The target was molybdopterin-guanine dinucleotide biosynthesis protein B from Alphaproteobacteria.

Target sequence: MNIIGISGWSGNGKTTLLVRLIPALIARGYRVSTIKHAHHKFDIDTPGKDSFRHREAGAMEVLISSSSRWALMHENRDGPETSLEELIAKMAPVDILLVEGFKSEDFPKIEVWRPESGTEPRVASDSSIIALATPDLSFKAHVPILDLNDENSIAEFIIQYFKLEATVHGTAG

Starting minibinder sequence: NDAGLPPDLREFRAIVREFAARFAKYSPELGARLREAANNKDPDQIFFSFLRSLQEILAIKAQ

The predicted pose of the binder on its target:
Amino acid sequence: MNIIGISGWSGNGKTTLLVRLIPALIARGYRVSTIKHAHHKFDIDTPGKDSFRHREAGAMEVLISSSSRWALMHENRDGPETSLEELIAKMAPVDILLVEGFKSEDFPKIEVWRPESGTEPRVASDSSIIALATPDLSFKAHVPILDLNDENSIAEFIIQYFKLEATVHGTAG
Amino acid sequence: NDAGLPPDLREFRAIVREFAARFAKYSPELGARLREAANNKDPDQIFFSFLRSLQEILAIKAQ
């Protein structure tokens, strides 16, 4: 499984890139999954539902399944936060796993940076950043500069970085 | 409306609405749902709605 991060300061457009990049990779025949590190409480169930009642009663895990999808909710409670390695081990294999967050983890990352954000890019001080995606194509860095507005070129960069071969999943345009 | 939103959130919503228009060509109902979901105040909920809609569109196109 090929793991790559989308990194950057708030306001630089990480999630917007993800929305454009995911379909671009899928259109090229790759299976794609995502992990997002949320910093605050995150509830995906609703008060009054059976899953919420099971979780409120103290269940460590609640699994909901239907014919079309399923979801597992795990409560860390007083235990440590589940590691990225453990989270990845629970996921089905894919060709590319896109990770938003987990900034301290050692996997290759593309930094999203906009000059107008007023922030300095981290690429000079973070060796895990392998490319800078920005609208300022004249910016100079020790890594490749990618056009933030061209998700296809970013998708091709990722494919070349992992030396992936095209697969026979069809091309959805 | 998007007036008063941070610029990155305005851009994000606009991109999702563009996908909603594209998805509507395959399923008008799914396109309308994603367009409405783009109005959510929580960008994580917009993103989850996008991923779900994308999966449904891919299933339609594979038929």

All structures and binding outcomes here were predicted by computation, and none was checked by experiment.

## Design 1: F47->L

The binding prediction for F47->L, in the binder's third helix, was a loss. F47 had rested against target T15, L18, V19 and I22, and with leucine the binder could not be placed reliably. The smaller side chain probably could not cover the same largely nonpolar patch, so the start remained the working design.

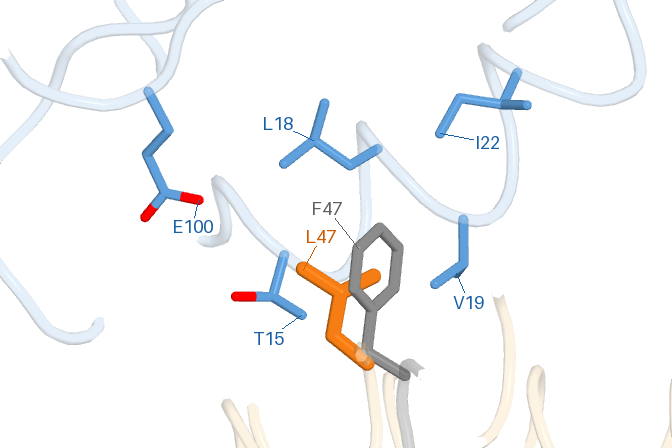
F47->L is shown with the old side chain in gray, the new one in orange, and target T15, L18, V19, I22 and E100 in blue. In every panel, a dashed line is a polar contact in that particular model; some don't hold up in repeat predictions, and the text doesn't count them.

## Design 2: F50->I

F50->I presumably made the binder inferior to the working design. One helical turn beyond F47, F50 had covered target V19 and P23, whereas the variant had no dependable binding position. A flat ring may have suited that surface better than a branched chain, and F50 stayed.

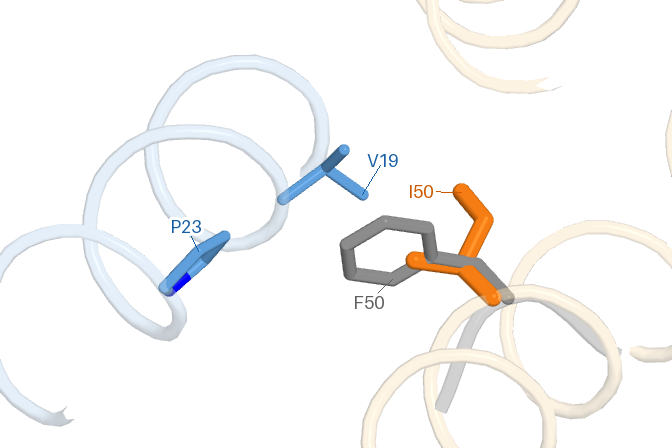
F50->I, laid onto the earlier design's pose, appears beside target V19 and P23.

## Design 3: V16->M

Compared with the working design, V16->M in the binder's first helix produced looser predicted binding. The valine had only grazed target V19, and methionine left the complex uncertain. There may have been too little room for a longer side chain, and the swap was dropped.

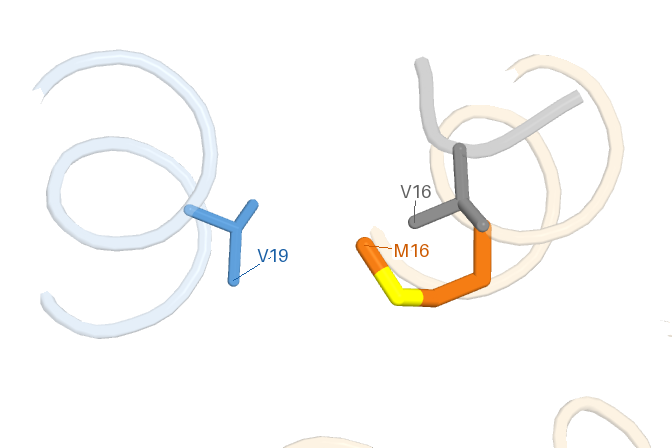
The binder's V16->M swap is shown next to target V19.

## Design 4: K61->I

With K61->I in the binder, the complex was expected to be less stable. K61, near the end of the third helix, had scarcely reached the target's last residues, A172 and G173. Such faint contacts did not explain why the variant lacked a convincing fit. Lysine was retained.

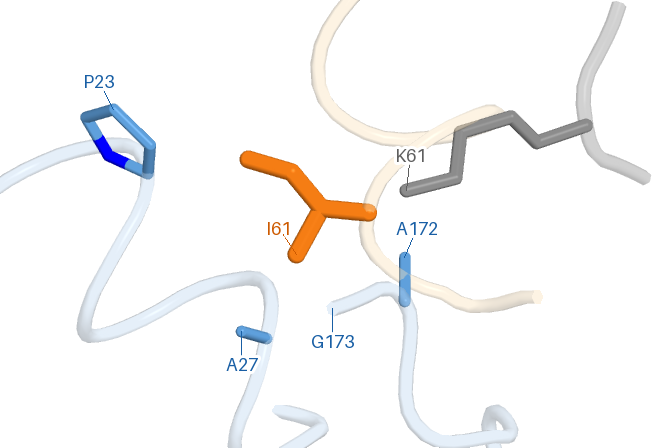
K61->I, overlaid on the earlier design's pose, is shown with target P23, A27, A172 and G173.

## Design 5: L51->M

The predicted call for L51->M in the third helix was no change. Leucine had lightly brushed target I22 and T34. Methionine settled more firmly against I22, but the binder's F47 lost its contact with target L18. The two effects may have cancelled, and L51 stayed.

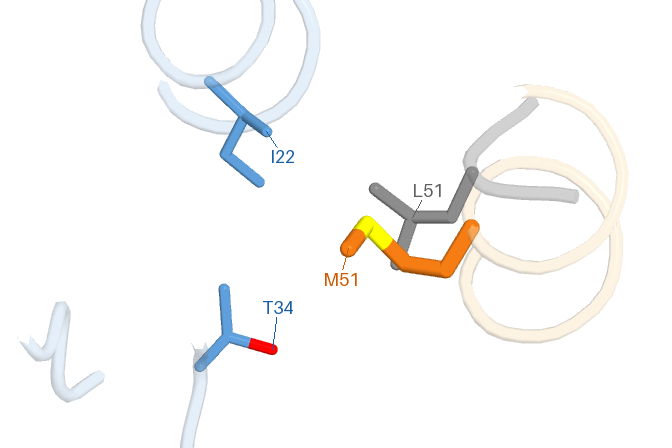
L51->M is shown with target I22 and T34.

## Design 6: F47->T

As modelled, F47->T left the binder inferior to the working design. The ring's contacts with target T15, L18, V19 and I22 gave way to an unreliable placement. Both small, polar threonine and nonpolar leucine had now fallen short, suggesting that this patch needed a broad hydrophobic surface. F47 was kept.

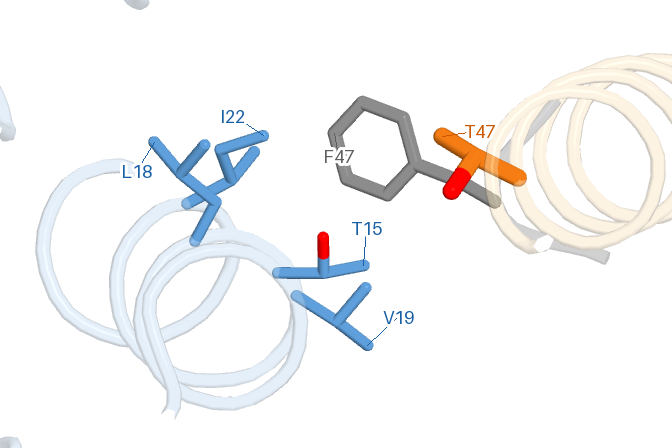
F47->T appears with target T15, L18, V19 and I22.

## Design 7: I15->V

Set against the working design, I15->V in the binder's first helix produced far tighter predicted binding. Valine lay against target T16 and R20, just as isoleucine had, so the contacts alone did not explain the large gain. Removing one carbon may have let the helix sit more comfortably. The swap entered the working design.

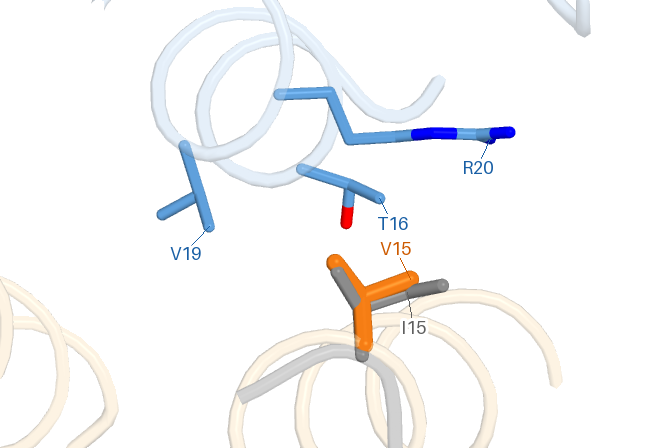
The binder's I15->V swap is shown beside target T16, V19 and R20.

## Design 8: E11->Q

Once the binder acquired E11->Q, the complex was predicted to be less stable. E11, in the first helix, had leaned on target T16 and formed a salt bridge with target R114. Glutamine, similar in shape but neutral, made only a hydrogen bond to R114. The charge pairing probably mattered, and E11 stayed.

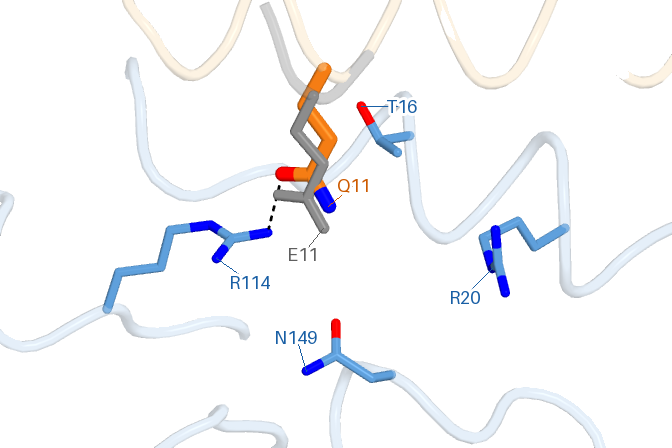
E11->Q is shown among target T16, R20, R114 and N149.

## Design 9: F12->A

The computed verdict on F12->A was a large loss. From the first helix, F12 had spread across target T15, T16 and V19, and with alanine no trustworthy arrangement emerged. A lone methyl group presumably left too much of this surface uncovered. The swap was set aside.

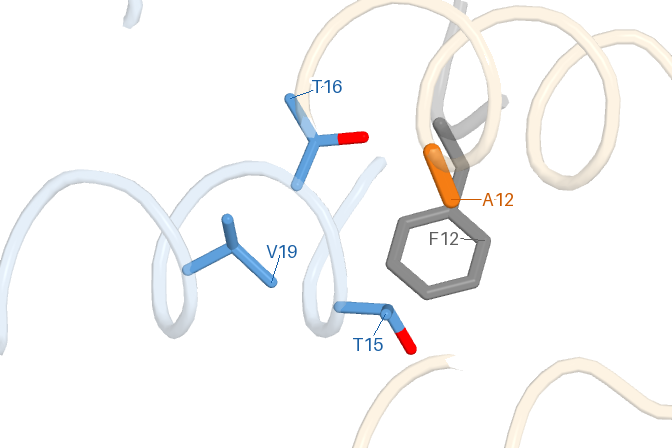
F12->A is shown with target T15, T16 and V19.

## Design 10: F12->D

In predicted binding, F12->D made the binder far inferior to the working design. Aspartate still touched target T15 and hydrogen-bonded to the backbone and side chain of target T16, but the ring's packing on T16 and V19 was gone. Binder V15 and V16 gained contact with target V19. These additions probably could not repay the cost of partly burying a charge, and the swap was dropped.

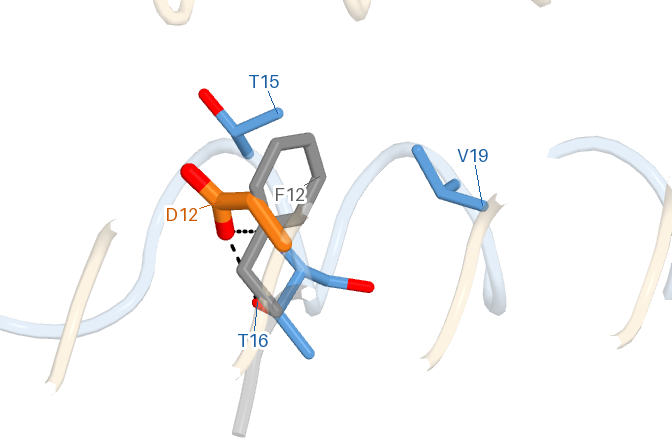
F12->D appears beside target T15, T16 and V19.

## Design 11: F19->Y

Relative to the working design, F19->Y in the binder's first helix gave about equivalent predicted binding. Tyrosine preserved the ring's contacts with target V19 and P23 but lost the one with R20. That contact and the added hydroxyl apparently made little net difference, and phenylalanine stayed.

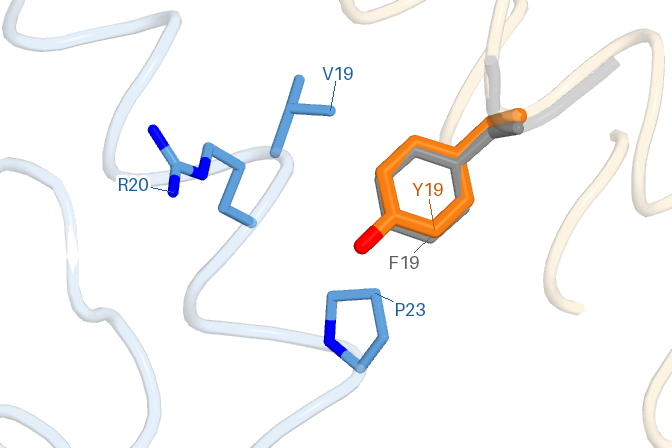
The binder's F19->Y swap is shown with target V19, R20 and P23.

## Design 12: R52->I

With R52->I in the third helix, the complex was expected to be more stable. Arginine had made no consistent target contact, and isoleucine only skimmed target R69. So light a touch explained little, although removing a positive charge near R69 may have eased repulsion. I52 joined V15 in the working design.

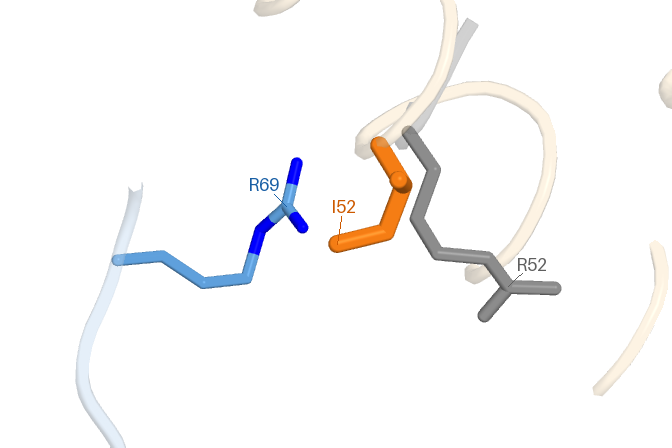
R52->I is shown near target R69.

## Design 13: F19->L

The prediction for F19->L in the binder was a large loss. In the working design the ring lay over target V19 and P23, and with leucine the binder found no reliable position. Aromatic rings often stack well against proline, which could explain why tyrosine had been tolerated while leucine was not. F19 remained.

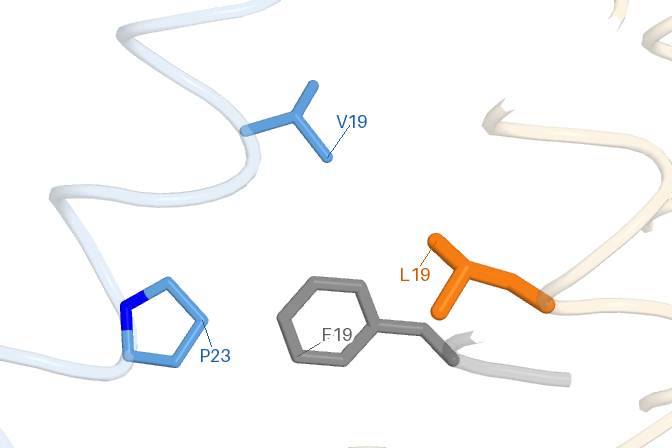
The binder's F19->L swap appears with target V19 and P23.

## Design 14: L54->I

L54->I in the third helix presumably made the binder inferior to the working design. Leucine had made glancing contacts with target I22, P23 and I26, whereas isoleucine pressed on P23 alone. Moving the side chain's branch closer to the backbone may have narrowed its reach or suited the helix less well. L54 was kept.

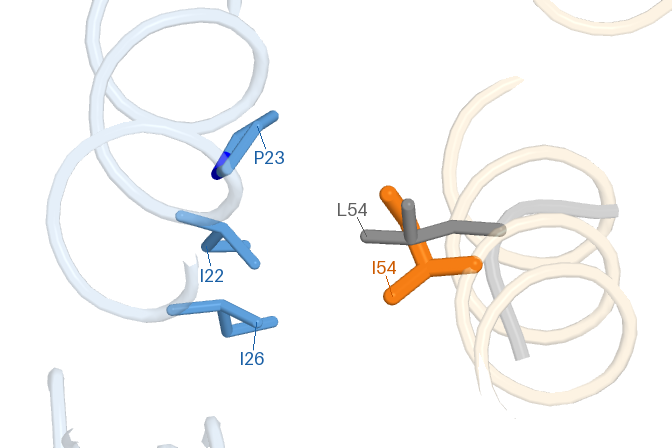
L54->I is shown beside target I22, P23 and I26.

## Design 15: F19->I

Compared with the working design, F19->I produced far looser predicted binding. Phenylalanine had covered target V19 and P23, while the isoleucine variant could not be positioned with confidence. Together with the leucine result, this suggested that hydrophobicity without a ring was not enough here. The binder kept F19.

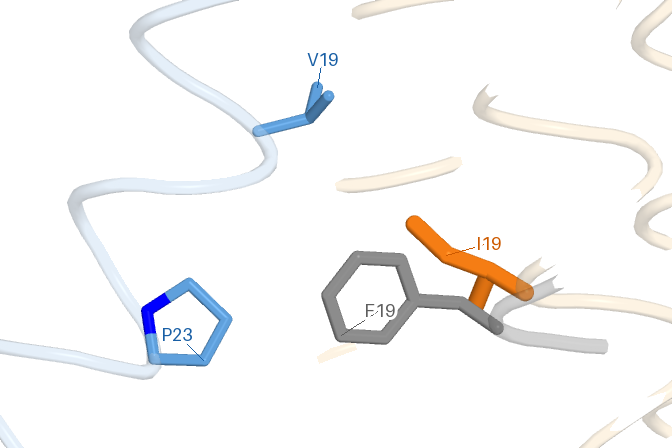
The binder's F19->I swap is shown next to target V19 and P23.

## Design 16: F12->Q

When the binder took on F12->Q, the modelled complex was less stable. Packing against target T15, T16 and V19 was replaced by a backbone hydrogen bond to T16. Elsewhere, binder D8 gained a hydrogen bond to the backbone of target G11, and binder V15 and V16 met target V19. These gains apparently did not make up for the missing hydrophobic side chain, and the swap was dropped.

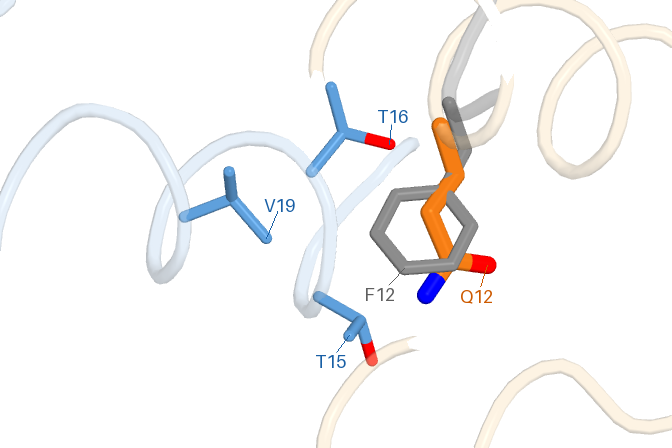
F12->Q is shown with target T15, T16 and V19.

## Design 17: F12->L

The predicted call for F12->L was a gain. Leucine gave up the ring's packing on target T16 and V19, but stayed against T15 and made a backbone hydrogen bond to T16, while binder V16 settled onto target V19. Glutamine had also brought those last two contacts, so leucine's advantage probably lay in keeping nonpolar bulk against T15. The swap was carried forward.

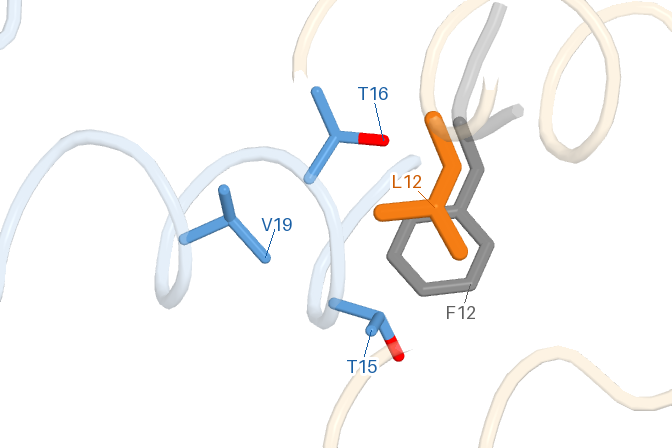
F12->L appears beside target T15, T16 and V19.

## The best design and what the target favored

The best design carried F12->L, I15->V and R52->I, and its predicted binding was far better than that of the start.

Final sequence: NDAGLPPDLRELRAVVREFAARFAKYSPELGARLREAANNKDPDQIFFSFLISLQEILAIKAQ

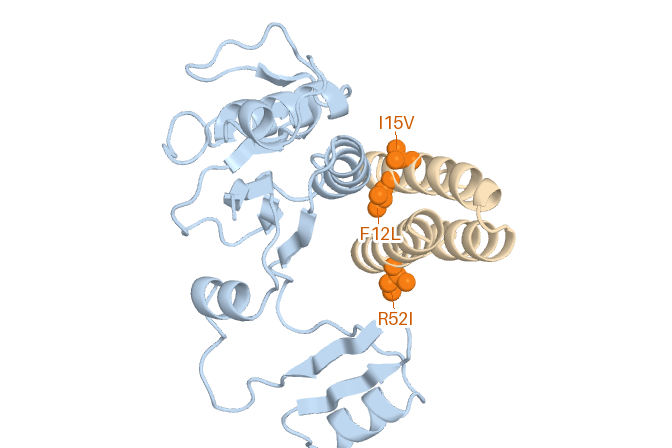
The whole final complex is shown with the target in pale blue, the binder in pale orange and the side chains that differ from the start as orange spheres.

The predictions favored a hydrophobic core, supplied by the binder's first and third helices, over the target's helical stretch from T15 to I26. Aromatic rings did best at three binder positions: F47 against target T15, L18, V19 and I22, and both F50 and F19 (or tyrosine at 19) against target V19 and P23. Smaller nonpolar side chains were preferred nearby in the binder, namely leucine at 12 and valine at 15 and 16. Leucine suited position 54, leucine or methionine suited 51, and isoleucine outperformed arginine at 52.

Around that core, the predictions favored a negative charge at binder position 11, facing target R114. The confidently modelled final interface also held salt bridges from binder D44 to target K36 and from binder E56 to target R69. Binder D8, Q45, F48 and L58 met target G11, D43, I44 and I26, respectively, though no swap tested these contacts or those two bridges.

The predictions argued most strongly against leucine or isoleucine at binder position 19 and alanine or aspartate at 12. They also disfavored removing the rings at 47 and 50, neutralizing E11, placing isoleucine at 54 or 61 or methionine at 16, and making position 12 polar, even when that brought new hydrogen bonds.